Mutating a minibinder against a Micrococcales NAD-dependent protein deacylase

The starting design is a 90-residue minibinder that lays its four strands and a terminal loop against a mostly helical surface of the target, an NAD-dependent protein deacylase from Micrococcales. All structures and effects on binding described here come from computation, not experiment.

Target sequence: MSDDVSTSPGHPGPPSHAVSSTQDLAELAARLNSQLDAFDPAVLDLARTARRVAVLSGAGVSAESGVPTFRTPETGLWSRYSPQELATPEAWEDDPAVVWSWYVQRARMVRGVQPNAGHRALARWAQDVELTISTQNVDDLHERAGSRVLSHLHGSLFEFRCESCERPADRWQIGELRLDAPVDTDPQPLEPPECLECDARIRPGVVWFGEALPWDAFEAAEQSMTEADLVLVIGTSGIVQPAASLPLAALGLGVPVVEINPEATEFSAYADYTVRLPSGTALPLMMAKL

Starting design: MSKEKLNELMKVLLDALENGEDDDVILEKLLEVFPDEVDDEIRENAKAVAVPNEDGYYIFVKVNDDKVMLFRIDKDGKHAKAVDISDLVR

Structure prediction before any mutation:
Amino acid sequence: MSDDVSTSPGHPGPPSHAVSSTQDLAELAARLNSQLDAFDPAVLDLARTARRVAVLSGAGVSAESGVPTFRTPETGLWSRYSPQELATPEAWEDDPAVVWSWYVQRARMVRGVQPNAGHRALARWAQDVELTISTQNVDDLHERAGSRVLSHLHGSLFEFRCESCERPADRWQIGELRLDAPVDTDPQPLEPPECLECDARIRPGVVWFGEALPWDAFEAAEQSMTEADLVLVIGTSGIVQPAASLPLAALGLGVPVVEINPEATEFSAYADYTVRLPSGTALPLMMAKL
Amino acid sequence: MSKEKLNELMKVLLDALENGEDDDVILEKLLEVFPDEVDDEIRENAKAVAVPNEDGYYIFVKVNDDKVMLFRIDKDGKHAKAVDISDLVR
């Protein structure tokens, strides 16, 4: 997202007229009221009657808060890599300092963005129903909005462990990373710290491409979705095994599944219903109708 | 606030909506119904637009370019809800 102050092409200044300030709100209200009226009544009926809601969320929900997706090109130190190349055991073995530095930078960037209205709507809805969240995202935006996340299917940017003995990294080693600091404007390669117990490298607690999902997280997510009255699939780009099997298992047991995604995905053909809005729009408006 | 007081405030708000009162009057009454959703900036600076709907009334409340709330008041005045929709205007 570019800052228009430094390149300010073509935008008029804000309106200055007292009469016009309410006209802009009236136009917004008419547009949003039209979107409120466009929800499929069947989707609203499912949401109103559900007592147990299970959510599978993916990168689209985090992208709405400004987190770059795996399709966003890298810059600077990482410009010769795609994110898909960096998030692998192979890249870790080939150049651990580059991969480690990438994860430190991503963790800092996540701390520099905010949960969006979709995150907050789910946290608010969880006060009224039994709502679980299983997420493909490695950020903490659901938690920061007030949700309890049942499962991080791909691990966490904010957890670290020894790659050999699997012990968690020591608290002061994590503190030295300064993950709450701003994104570094001129990042340099940073070697991963060593495990205090066995001297192997400390690794990010994420699940890399080609690694098995954490069994306990997957099992909890599957149980939650098969026991739910309603499953929401939010902001995922397609069906990638094994996480993609979760909403399919629910469908196989007759649990209704609603996809919330502004774009059609490979999963769209399986969903019982689709809502073609970003989650930050769909969830607040749907909550208003409940 | 007591349930009895809330019901009284909701009836006053609903009567104002049904009578087509000015949006500023609607806003004042709305803020009494939702005291936990209101800070001093909303109280001093917000503008509102009420829109009737088959569900009841939707009241769009804008404080500034970064903060917009949506309130729903059911036709019977028995249910009301507030939702932050600020991300919808960015």

Binder V49, V51, F60 and K62 follow a target helix from L25 to N33, with binder Y58 reaching target L36 and A288. Binder R72, K81 and V83 meet the target's C-terminal stretch, from P284 to K289. In the binder's terminal loop, D87 forms a salt bridge with target R120, and L88 lies among target L32, T281 and L285. Each design is built on, and compared with, the running best.

Design 1. K47E+V49M+K62W+D84F is expected to be a much weaker binder than the start. Beforehand, V49 on strand 1 rests against target L25, A26 and A29, K62 on strand 2 shares target L25, and K47 and D84 are peripheral. The variant cannot be placed reliably, so its contacts are unknown. Methionine and tryptophan may crowd the helix, but no single mutation can be blamed.

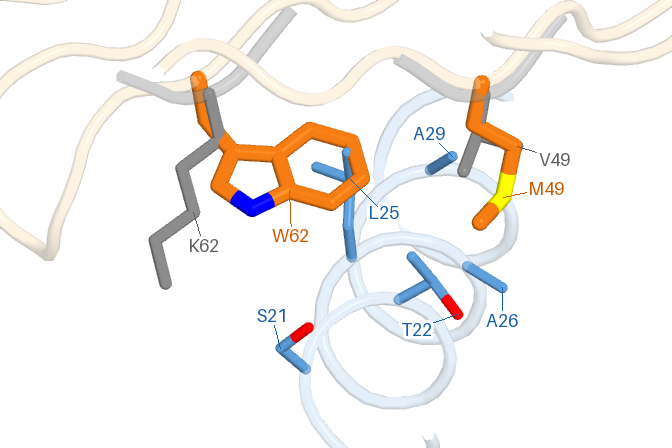
V49M and K62W are overlaid on the earlier pose near target L25, A26 and A29, with old side chains gray, new ones orange and target residues blue. Only one of the repeated predictions is pictured each time, with dashes for its possible hydrogen bonds; only those that persist from model to model count as bonds in the text.

Design 2. R72P+V83K gives what is expected to be a weaker binder. On strand 3, proline gives up the arginine's hydrogen bonds to the backbone of target A288 and K289, and it generally suits strands poorly. On strand 4, K83 bonds to the backbone of target M287 and L290 but loses valine's packing against target P284. The binder also shifts, and its N53 no longer bonds to target N33 and D37.

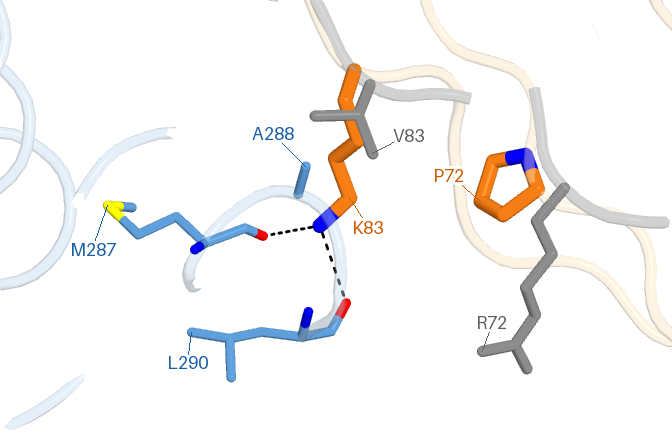
V83K and R72P appear near target M287, A288 and L290, with the old binder overlaid on the new pose.

Design 3. With K47Q+V51I, the design is expected to be a stronger binder, and it becomes the running best. Both positions lie on strand 1. V51 meets only target N33, whereas isoleucine, one carbon larger, also reaches target A29. Position 47 only grazes the target before and after, so the added nonpolar packing is the likelier explanation, although neither mutation is tested alone.

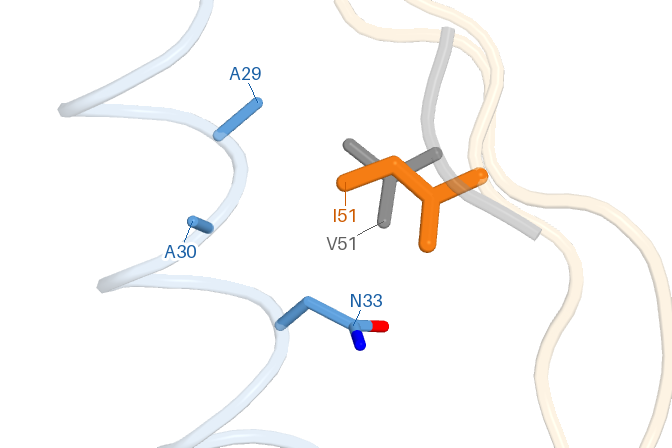
V51I is shown beside target A29, A30 and N33.

Design 4. I51T+K67F is expected to bind much more weakly. The smaller, polar threonine loses target A29 and hardly reaches target N33. Position 67, on strand 3, has no lasting target contact as either residue, which suggests that the lost packing at 51 matters.

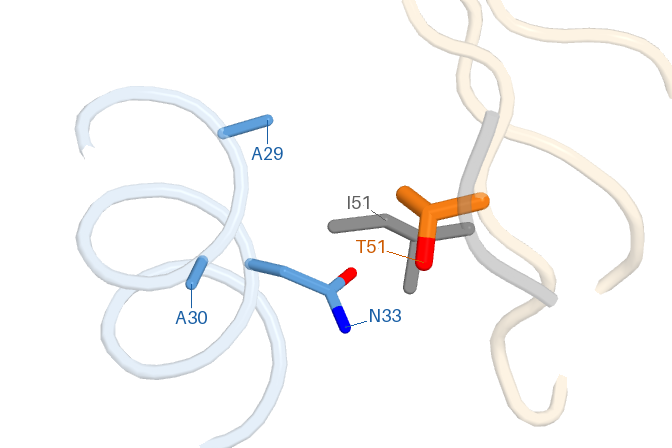
I51T is shown beside target A29, A30 and N33.

Design 5. D65E+V89A leaves predicted binding about the same and is not kept. Both are loop positions, and 65 stays out of the interface. Alanine at 89 gives up most of valine's contact with target L28, while the backbone of binder L88 gains a hydrogen bond to target R31. The two effects may offset each other.

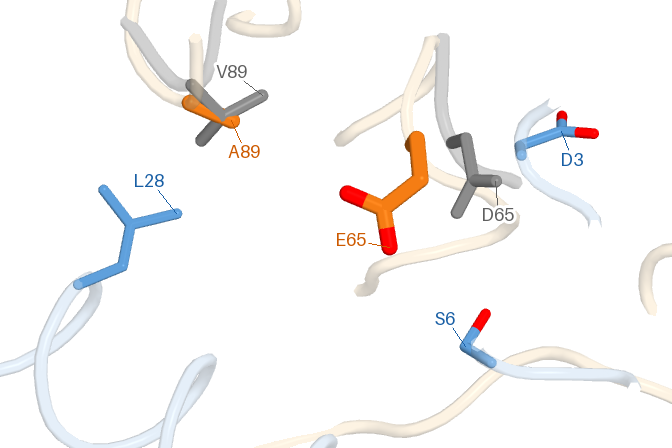
D65E and V89A appear with target D3, S6 and L28, the old binder overlaid on the new pose.

Design 6. N53K+F60V is expected to be neither a clearly stronger nor a clearly weaker binder, so design 3 remains the running best. In its loop, K53 still bonds to target N33 and turns a hydrogen bond with target D37 into a salt bridge. On strand 2, V60 keeps target L32 but trades target A29 for L25 and L28. Binder V49 and L88 each lose some packing, perhaps cancelling the new polar contacts.

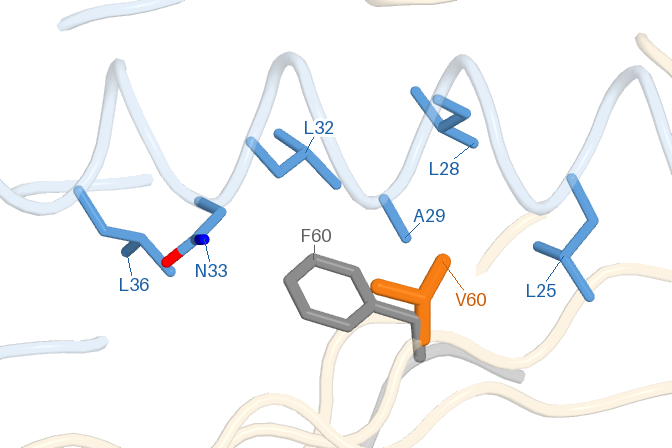
F60V is shown among target L25, L28, A29 and L32.

Design 7. A weaker binder is expected from I51F+K81I. Phenylalanine adds target A30 to the isoleucine's contacts, and I81 on strand 4 packs against target M287 and A288, which lysine only brushes in the running best. These gains do not explain the decline, though a rigid ring may fit poorly so near the helix.

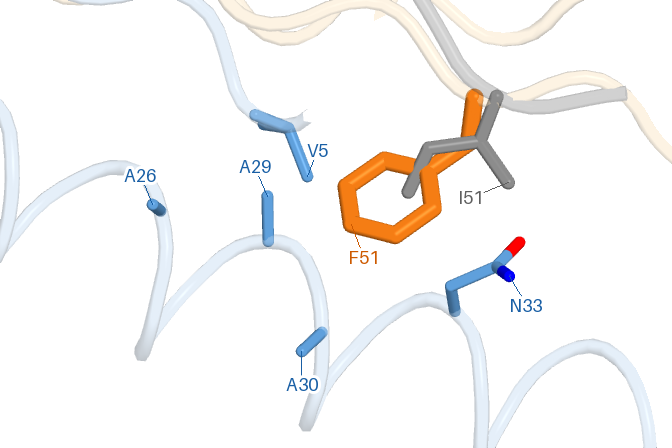
I51F is shown near target A26, A29, A30 and N33.

Design 8. Q47K+V63L+D87E+V89A is expected to be a stronger binder, and all four mutations enter the running best. The longer E87 preserves aspartate's packing on target N116 and A117, its bond to the A117 backbone and its salt bridge with target R120. K47 remains marginal, and L63 on strand 2 makes no stable target contact. A89 again eases off target L28 as binder L88 bonds to target R31, and binder F60 gains target N33. Design 5 makes the same loop trade without benefit, so the contacts leave the source of this gain unclear.

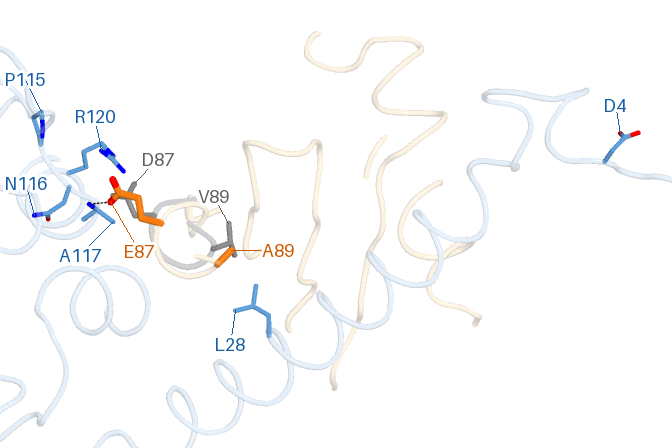
D87E and V89A are shown with target L28, N116, A117 and R120.

Design 9. Introducing Y58L+K81R is expected to make a weaker binder. R81 exchanges packing on target L290 for a salt bridge with target D128 and contacts with target M287 and A288. On strand 2, however, L58 only skims target L36, against which tyrosine packs. Losing the aromatic side chain plausibly costs more than arginine returns.

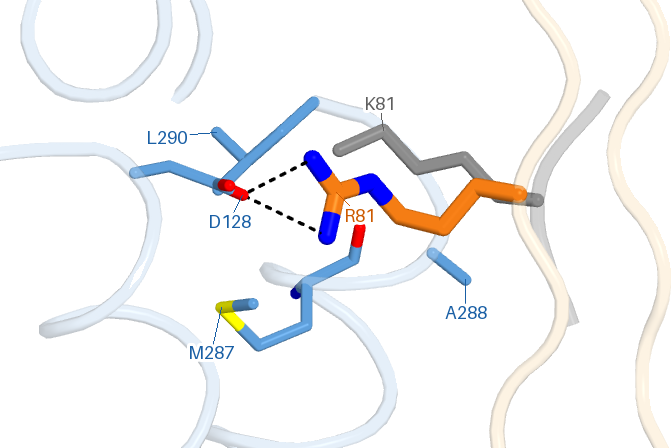
K81R is shown with target D128, M287, A288 and L290.

Design 10. A48S+I85L is also expected to be a weaker binder. Position 48 on strand 1 grazes target L25 either way. In the terminal loop, L85 adds faint contacts with target P284 and L285 to the existing one with target L32. Nothing in these contacts accounts for the loss.

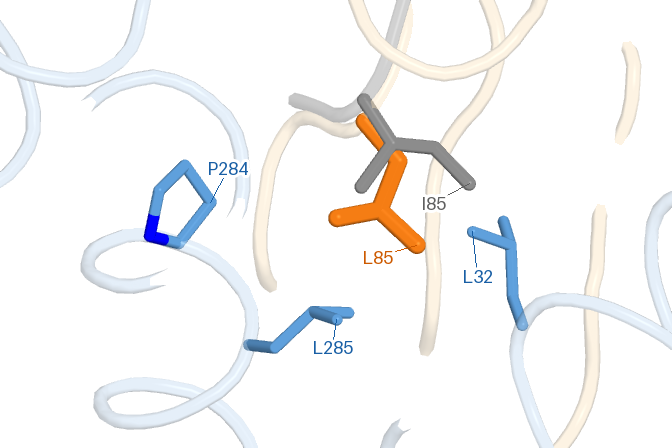
I85L is shown near target L32, P284 and L285.

Design 11. For Y58M+K62N, the expectation is a much weaker binder. M58 leaves target L36 for target K289, and binder F60 loses target N33. N62 retains target L25 and adds packing and a hydrogen bond to the backbone at target V19. As in design 9, the decline accompanies lost packing on target L36, though removing the lysine may contribute.

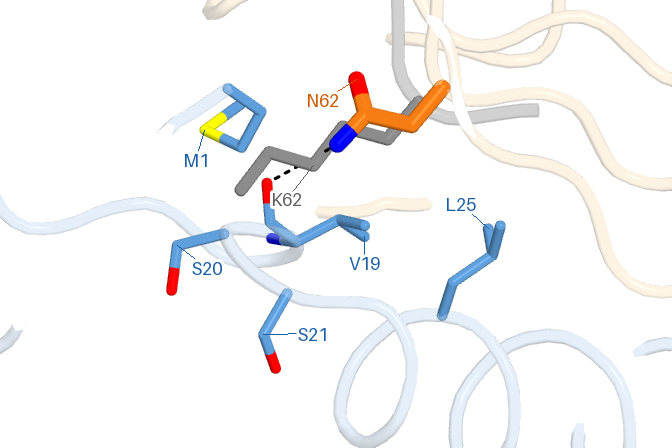
K62N is shown near target V19, S20, S21 and L25.

Design 12. R72S+L88E is expected to be a far weaker binder. Serine keeps the hydrogen bond to the backbone of target A288. E88 retains target L32 and gains P284, but loses target T281, L285 and the bond to R31. Placing a carboxylate in this largely nonpolar patch is probably costly, because it must shed water to fit.

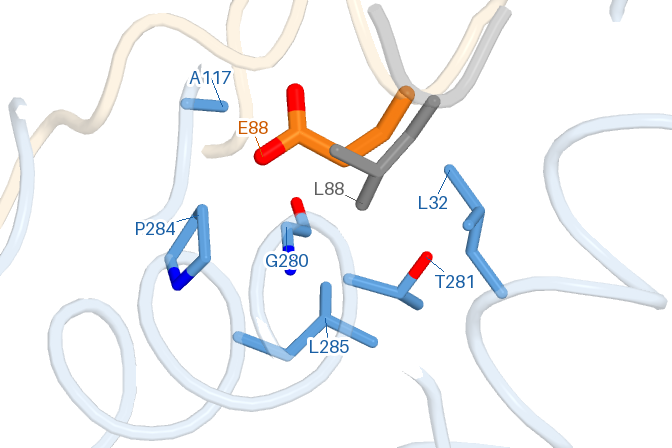
L88E is shown among target L32, T281, P284 and L285.

Design 13. M10Q+K47S yields what is expected to be a stronger binder, and both mutations are carried forward. The compact S47 packs against target T22, which lysine only brushes, so a small polar residue may suit this edge. Position 10 in helix 1 has no lasting target contact, but an indirect contribution cannot be excluded.

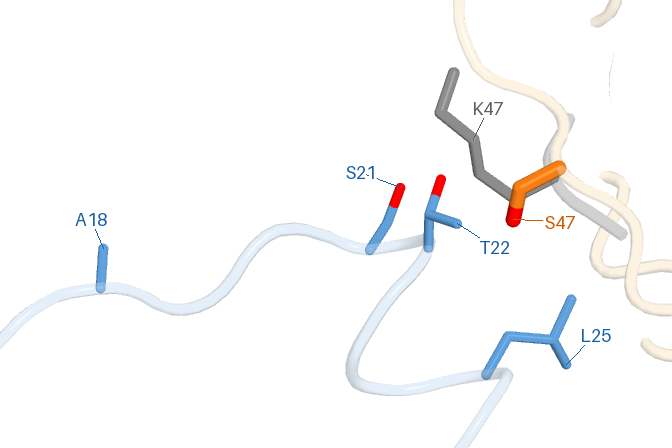
K47S is shown near target S21, T22 and L25.

Design 14. With Y58F+E87R, a much weaker binder is expected. F58 keeps target L36 and adds target K289. R87 retains only target N116, losing target A117 and the salt bridge with target R120. Reversing the charge beside that arginine is the likelier cause, although the missing tyrosine hydroxyl is not tested separately.

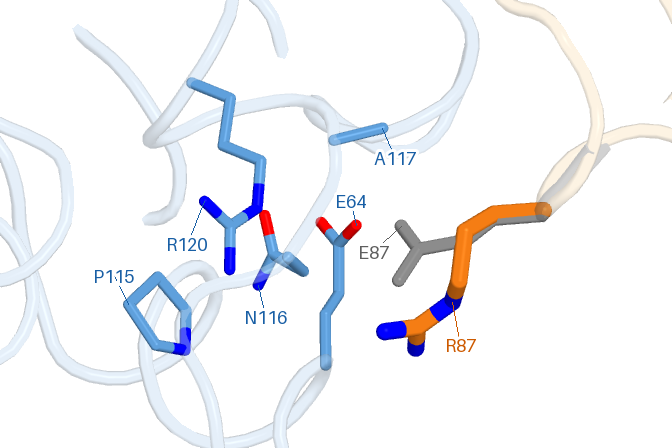
E87R is shown with target N116, A117 and R120.

Design 15. V49A+V68I+I85Q+A89K is expected to bind far more weakly. In the running best, V49 packs against target L25, A26 and A29, while V68 on strand 3 and the loop's I85 and A89 lightly touch leucines of that helix. No dependable pose emerges for the variant. Shrinking V49 and bringing polar groups toward those leucines may together undermine the nonpolar interface.

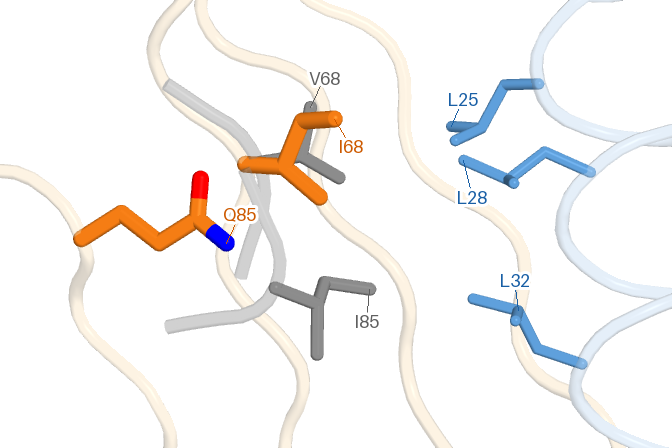
I85Q and V68I are overlaid on the earlier pose near target L25, L28 and L32.

Design 16. N45G+I51M+L88V+R90S is expected to be a much weaker binder. Positions 45, in helix 3, and 90, at the chain's end, have little or no target contact, and M51 adds target A30. The shorter V88 keeps target L32 and T281 and gains P284, but loses target L285 and the bond to R31. This echoes design 12 and suggests a preference for leucine, though design 7 also casts doubt on a longer side chain at 51.

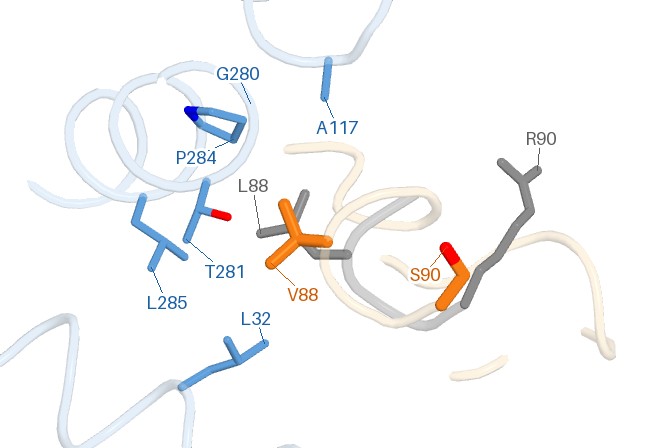
L88V and R90S are shown with target L32, T281, P284 and L285.

The best overall is design 13, which carries M10Q+K47S+V51I+V63L+D87E+V89A. It is expected to be a much stronger binder than the start, and its interface is predicted with confidence.

Final design: MSKEKLNELQKVLLDALENGEDDDVILEKLLEVFPDEVDDEIRENASAVAIPNEDGYYIFVKLNDDKVMLFRIDKDGKHAKAVDISELAR

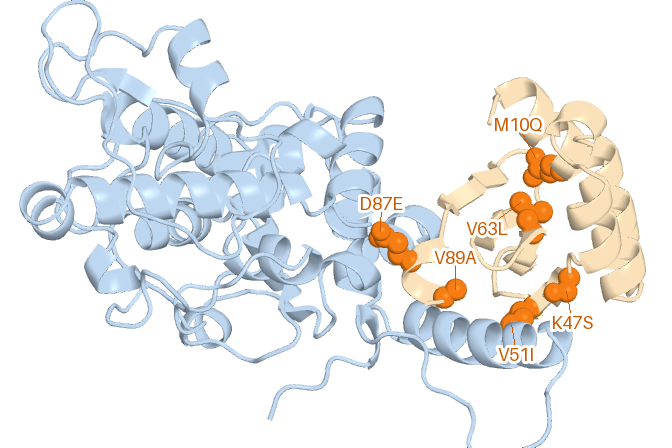
The final complex shows the target in pale blue and the binder in pale orange, with side chains that differ from the start as orange spheres.

Against this target, the predictions favor nonpolar side chains of well-matched size along the helix from target L25 to L36: valine at binder position 49, isoleucine at 51 and tyrosine at 58, supported by F60 and K62. They favor an acidic residue at 87 facing target R120, and leucine at 88 reaching target L32, T281 and L285. Binder R72 and V83 hold the target's C-terminal stretch, and a small serine at 47 appears to suit target T22. Since mutations always come in groups, these preferences are inferences. The predictions disfavor designs with a polar or bulkier residue at 51, a replacement for tyrosine at 58, proline in strand 3, a positive charge at 87, or a charged or shorter residue at 88.